Student: The starting design is a 72-residue minibinder against a CopG family transcriptional regulator from Actinomycetes.

Target: MADHVVPGEGPMTAVSVSMHSGTIGAVRGRVGKRGVSAYIEAAVQRQIERDNLDELIVAAEAEHGALTPEEISAKRKQLAAARERHHPGAA

Starting design: QDEKAEILLIQLEKAIEQGGGKASDAIIEIKEKLERALESDSAADYADALRFAQEHKDEIKRFFAEVGRRRQ

How does it sit?

Tutor: Binder helices 1 and 3 cover the target's Leu53, Leu56, Ile57, Ala60 and Leu67, with salt bridges around them, while helix 2 reaches target Leu79. All structures and outcomes here are computed, not measured. Each variant is compared with the baseline, the best design so far.

Student: Does K14H+Q54N improve affinity?

Tutor: No, predicted affinity is steady. In helix 1, His14 replaces a salt bridge to target Glu71 with a hydrogen bond and touches target His64. In helix 3, Asn54 loses target Pro7 but hydrogen-bonds to target Asn52. These trades may cancel.

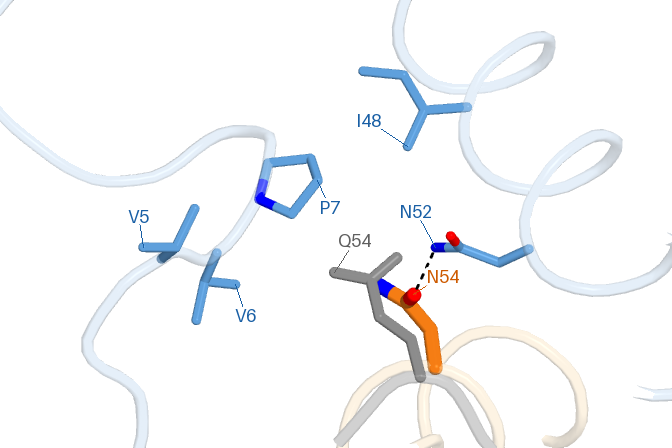
Q54N near target Pro7 and Asn52, with the old side chain gray, the new orange and target residues blue. Here and below, any dashes link polar atoms that lie close in one sampled model; the description keeps to bonds found in a majority of the models.

Student: Would Q54K+F64V count as affinity-maturing?

Tutor: No, it erodes predicted affinity. Lys54 only grazes target Pro7 and Asn52, where glutamine packs. Also in helix 3, the smaller Val64 keeps target Ala59 but loses Ala60. Either loss could matter.

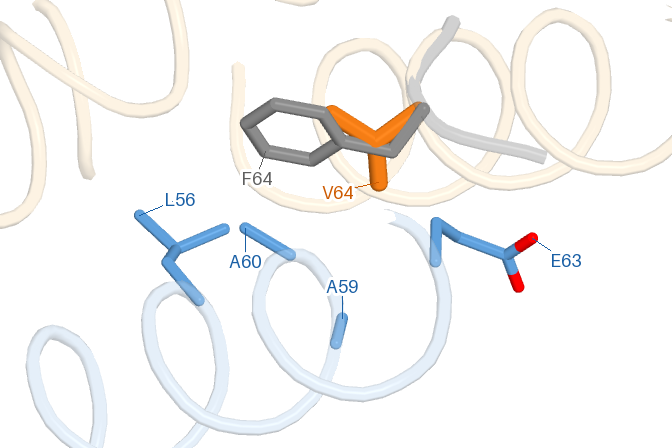
F64V beside target Leu56, Ala59, Ala60 and Glu63.

Student: Is it correct that D41A outperforms the baseline?

Tutor: No, they are predicted to be on par. The binder's loop residue Asp41 merely brushes target Arg83, and alanine makes no lasting contact, so there is probably little to lose.

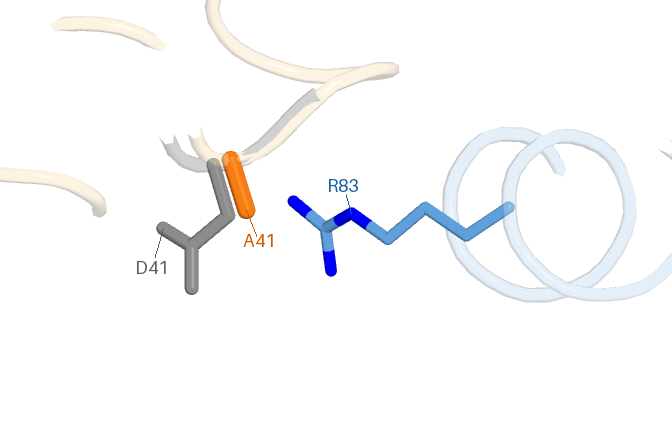
D41A near target Arg83.

Student: Does L38V+G68K improve binding?

Tutor: No, predicted affinity drops. In helix 2, Val38 preserves the packing on target Leu79 and the backbone hydrogen bond to Arg83. In helix 3, Lys68 adds a salt bridge to target Glu63, which glycine hardly reaches, and a hydrogen bond to target Ala62's backbone. Binder Ile10 loses target Ile72, but the contacts don't clearly explain the decline.

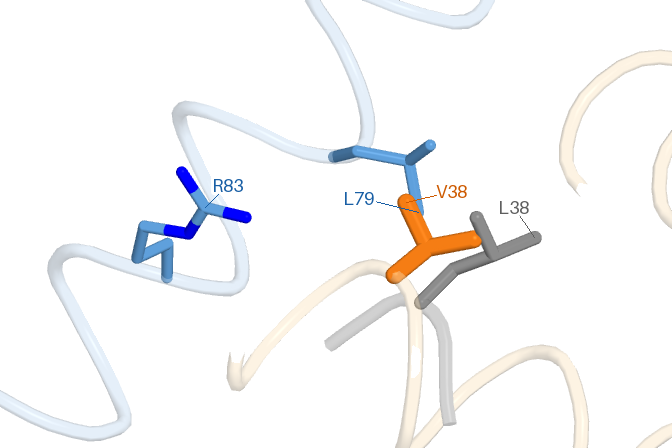
L38V beside target Leu79 and Arg83.

Student: Would E13I+F64G mature affinity?

Tutor: No, predicted binding is far worse, and the variant cannot be placed reliably on the target. It removes helix 1's salt bridge from Glu13 to target Lys75, and the ring covering target Ala59 and Ala60. Glycine can also destabilize a helix, but the two effects can't be separated.

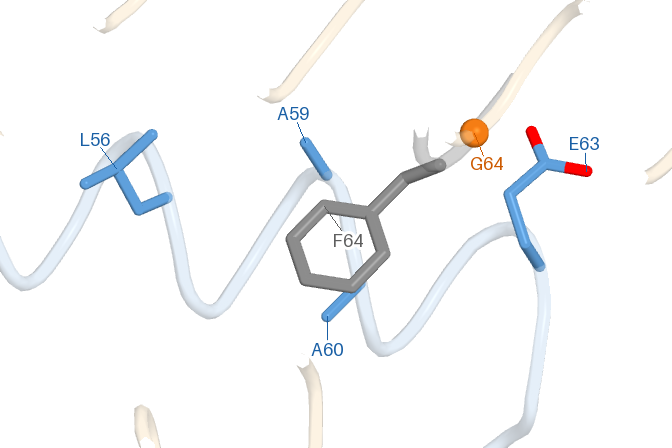
F64G laid onto the baseline's pose, near target Leu56, Ala59, Ala60 and Glu63.

Student: Does F64W+R71Y outperform the baseline?

Tutor: No, it is predicted to underperform. Trp64 spreads beyond target Ala59 and Ala60 to Leu56, Glu63 and His64. At the end of helix 3, Tyr71 loses arginine's hydrogen bond to the backbone of target Glu63, and binder Lys57 loses its own to target Asn52. Touching more residues need not mean fitting better.

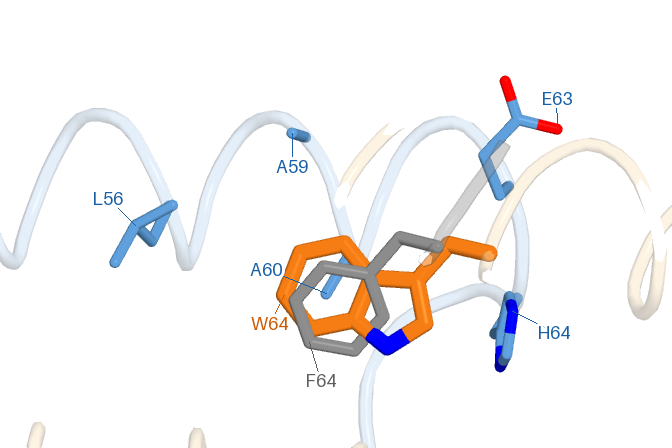
F64W among target Leu56, Ala59, Ala60, Glu63 and His64.

Student: Can you tell me whether K4R+R71N improves affinity?

Tutor: Yes, predicted affinity improves, making this the baseline. In helix 1, Arg4 keeps lysine's contacts with target Leu53 and Ile57 and its salt bridge to Asp54. It adds packing against target Asp54 and Arg50, despite the latter's like charge. Asn71 gives up the hydrogen bond to target Glu63. Arginine's broad end group may supply the gain, though neither substitution is isolated.

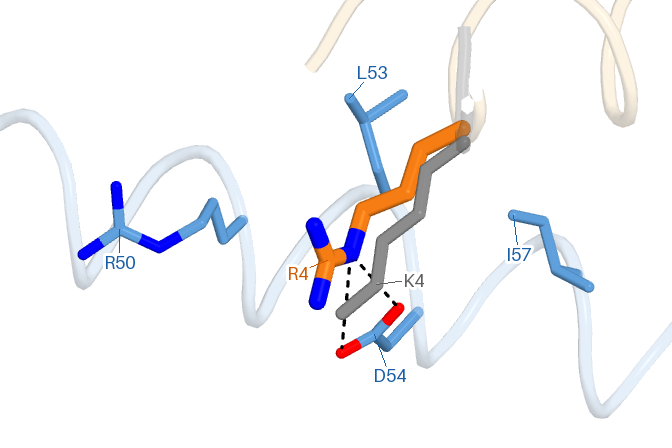
K4R among target Arg50, Leu53, Asp54 and Ile57.

Student: Would Q11H be an affinity-maturing substitution?

Tutor: Yes, it matures predicted affinity and is carried forward. In helix 1, His11 still rests on target Ala60 and Leu67 but loses glutamine's hydrogen bond to the backbone of target Gly65. Binder Lys61 gains contact with target Leu56, while binder Lys57 sheds contacts. Perhaps the flat ring fits better; the contacts alone don't explain it.

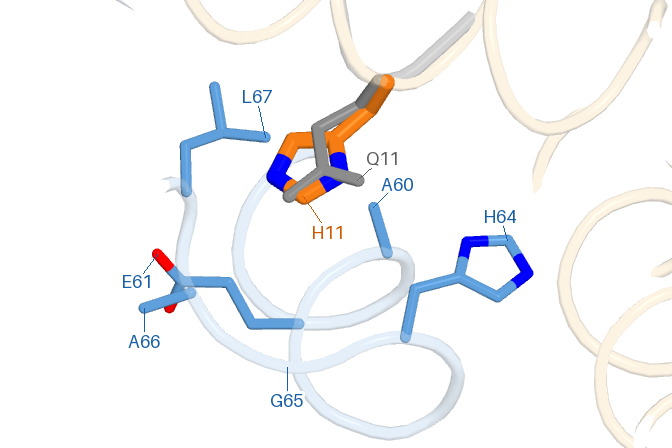
Q11H near target Ala60, Glu61, Gly65 and Leu67.

Student: Is it correct that Q54F+G68A outperforms this baseline?

Tutor: Correct, it is predicted to bind better and becomes the baseline. Where Gln54 engages only target Asn52, Phe54 also reaches target Glu49, Leu53 and Leu56, plausibly burying nonpolar surface. Ala68 settles against target Glu63 and His64, which glycine only skims, and may steady helix 3. Binder His11 also gains a hydrogen bond to target Glu61. Either substitution could contribute.

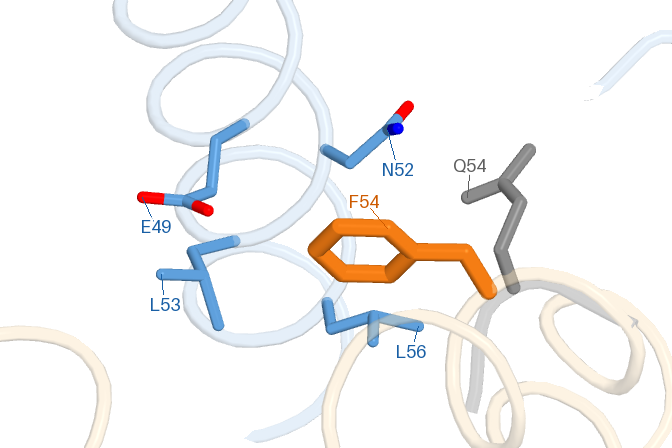
Q54F among target Glu49, Asn52, Leu53 and Leu56.

Student: Does S40T improve affinity?

Tutor: No, computed affinity is steady. Ser40 in helix 2 lies against target His86, whereas threonine scarcely reaches it, and binder Asp41 loses target Arg83. These peripheral contacts seem to count for little.

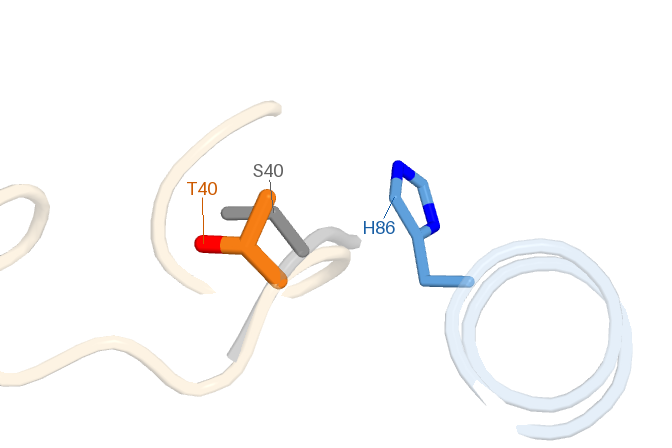
S40T beside target His86.

Student: Would F64Y mature affinity?

Tutor: No, it sharply erodes predicted affinity. Tyr64 keeps target Ala60 but loses the packing and backbone hydrogen bond with target His64. Binder His11 also loses its hydrogen bond to target Glu61. Only a hydroxyl is added, suggesting that this site tolerates its polarity or extra length poorly.

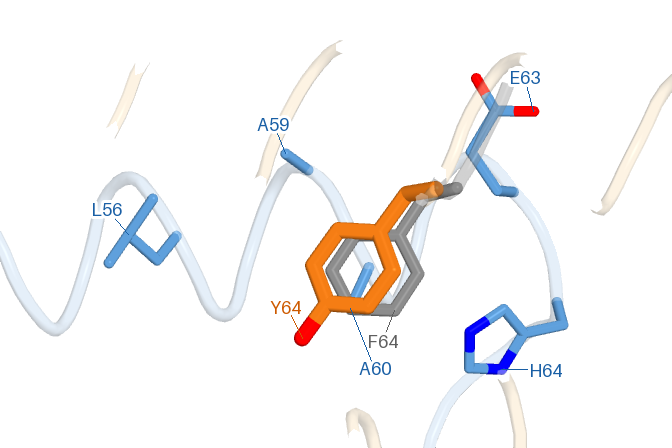
F64Y near target Leu56, Ala60 and His64.

Student: Does K14R+Y46N outperform the baseline?

Tutor: No, it is expected to underperform. Arg14 retains the salt bridge to target Glu71. In helix 3, Asn46 loses tyrosine's faint touch on target Glu49 and Leu53, and binder His11 parts from target Glu61. The cost may be indirect, and could come from either substitution.

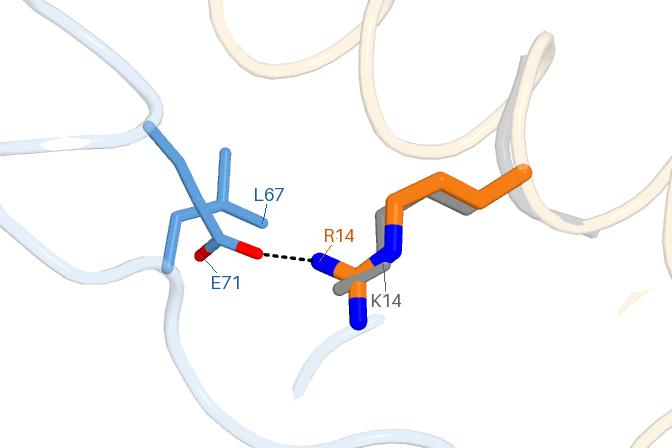
K14R beside target Leu67 and Glu71.

Student: Does S40T+L50F improve binding?

Tutor: No, modelled affinity holds steady. Thr40 lets go of target His86, while Phe50 in helix 3 covers target Glu49 and Leu53 just as leucine does.

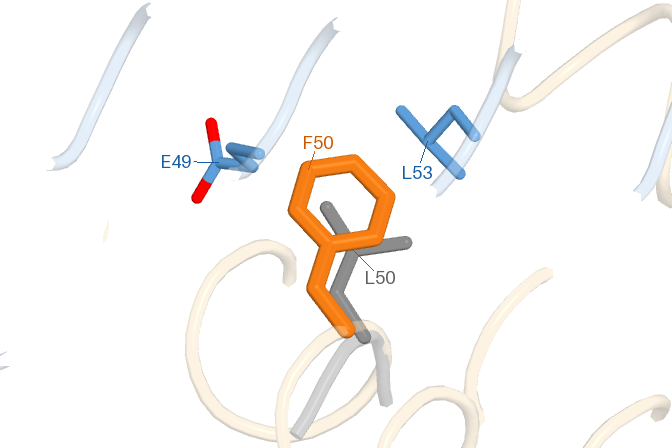
L50F in the paired variant, beside target Glu49 and Leu53.

Student: Would L50F alone be affinity-maturing?

Tutor: No, predicted affinity stays flat. The ring again meets target Glu49 and Leu53 and finds no new partner, so either hydrophobic side chain appears to serve.

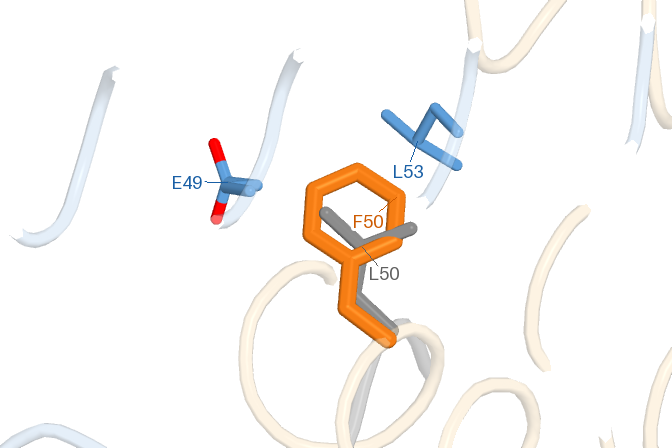
L50F alone, beside target Glu49 and Leu53.

Student: Is it correct that E6L+S40T outperforms the baseline?

Tutor: No, it is predicted to underperform. In helix 1, Leu6 lies against target Lys75 and Arg76 but forfeits glutamate's salt bridge to Arg76 and contact with target Leu79. Thr40 again loses target His86. Since S40T alone is about neutral, E6L is the likely cause, perhaps through the lost charge pair.

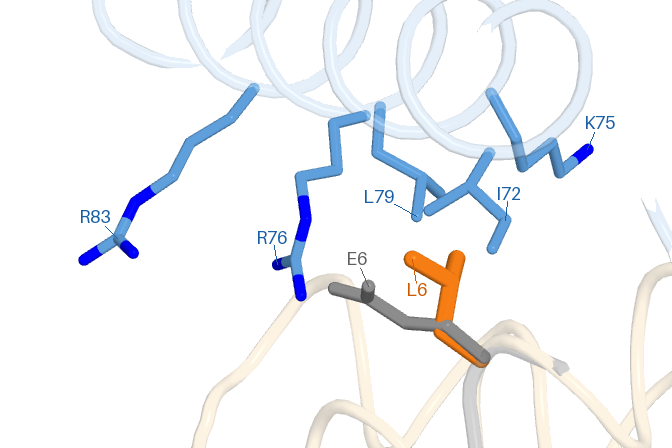
E6L near target Lys75, Arg76 and Leu79.

Student: Does L9Q+F54L improve affinity?

Tutor: No, predicted affinity drops. In helix 1, Gln9 hydrogen-bonds to target Lys75 instead of packing against it. Leu54 keeps target Asn52 but loses Glu49, Leu53 and Leu56, and binder His11 loses target Glu61. Leucine may lack the ring's reach, though L9Q could share the blame.

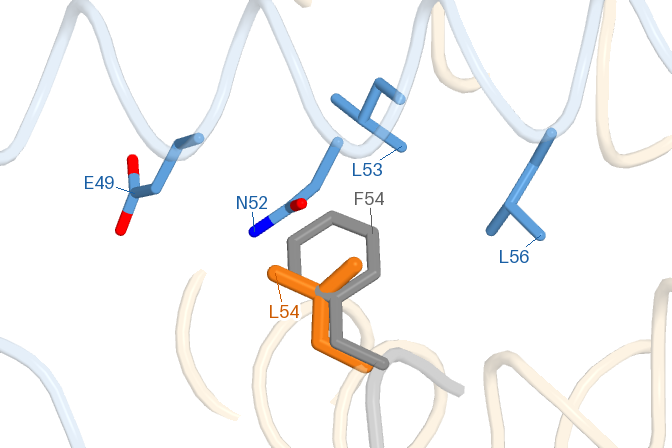
F54L among target Glu49, Asn52, Leu53 and Leu56.

Student: Which design is best overall?

Tutor: The one carrying K4R+Q11H+Q54F+G68A+R71N. It is predicted to bind far better than the start, with a confidently modelled interface.

Final design: QDERAEILLIHLEKAIEQGGGKASDAIIEIKEKLERALESDSAADYADALRFAFEHKDEIKRFFAEVARRNQ

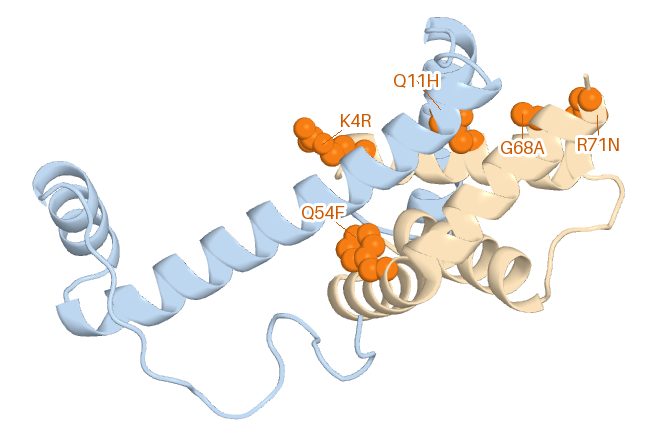
The final complex, with the target pale blue, the binder pale orange and the substituted side chains as orange spheres.

Student: What does this target want from a binder?

Tutor: The predictions favor nonpolar coverage of the target from Leu53 to Leu67, supplied by binder Ile7, Leu8, Ile10, Ile60, Phe54 and Phe64. They favor histidine at binder position 11 and, on evidence from paired substitutions, arginine at 4, phenylalanine at 54 and a small alanine at 68. Around this core they suggest complementary charges: binder Arg4 with target Asp54, and binder Glu6 and Glu13 with target Arg76 and Lys75.

Binder positions 40, 41 and 50 tolerate the substitutions tried, without gain. The predictions argue against removing the acid at 6, shrinking Phe54 and, above all, replacing Phe64: every variant changing it fares worse, and tyrosine alone is enough for a large predicted loss.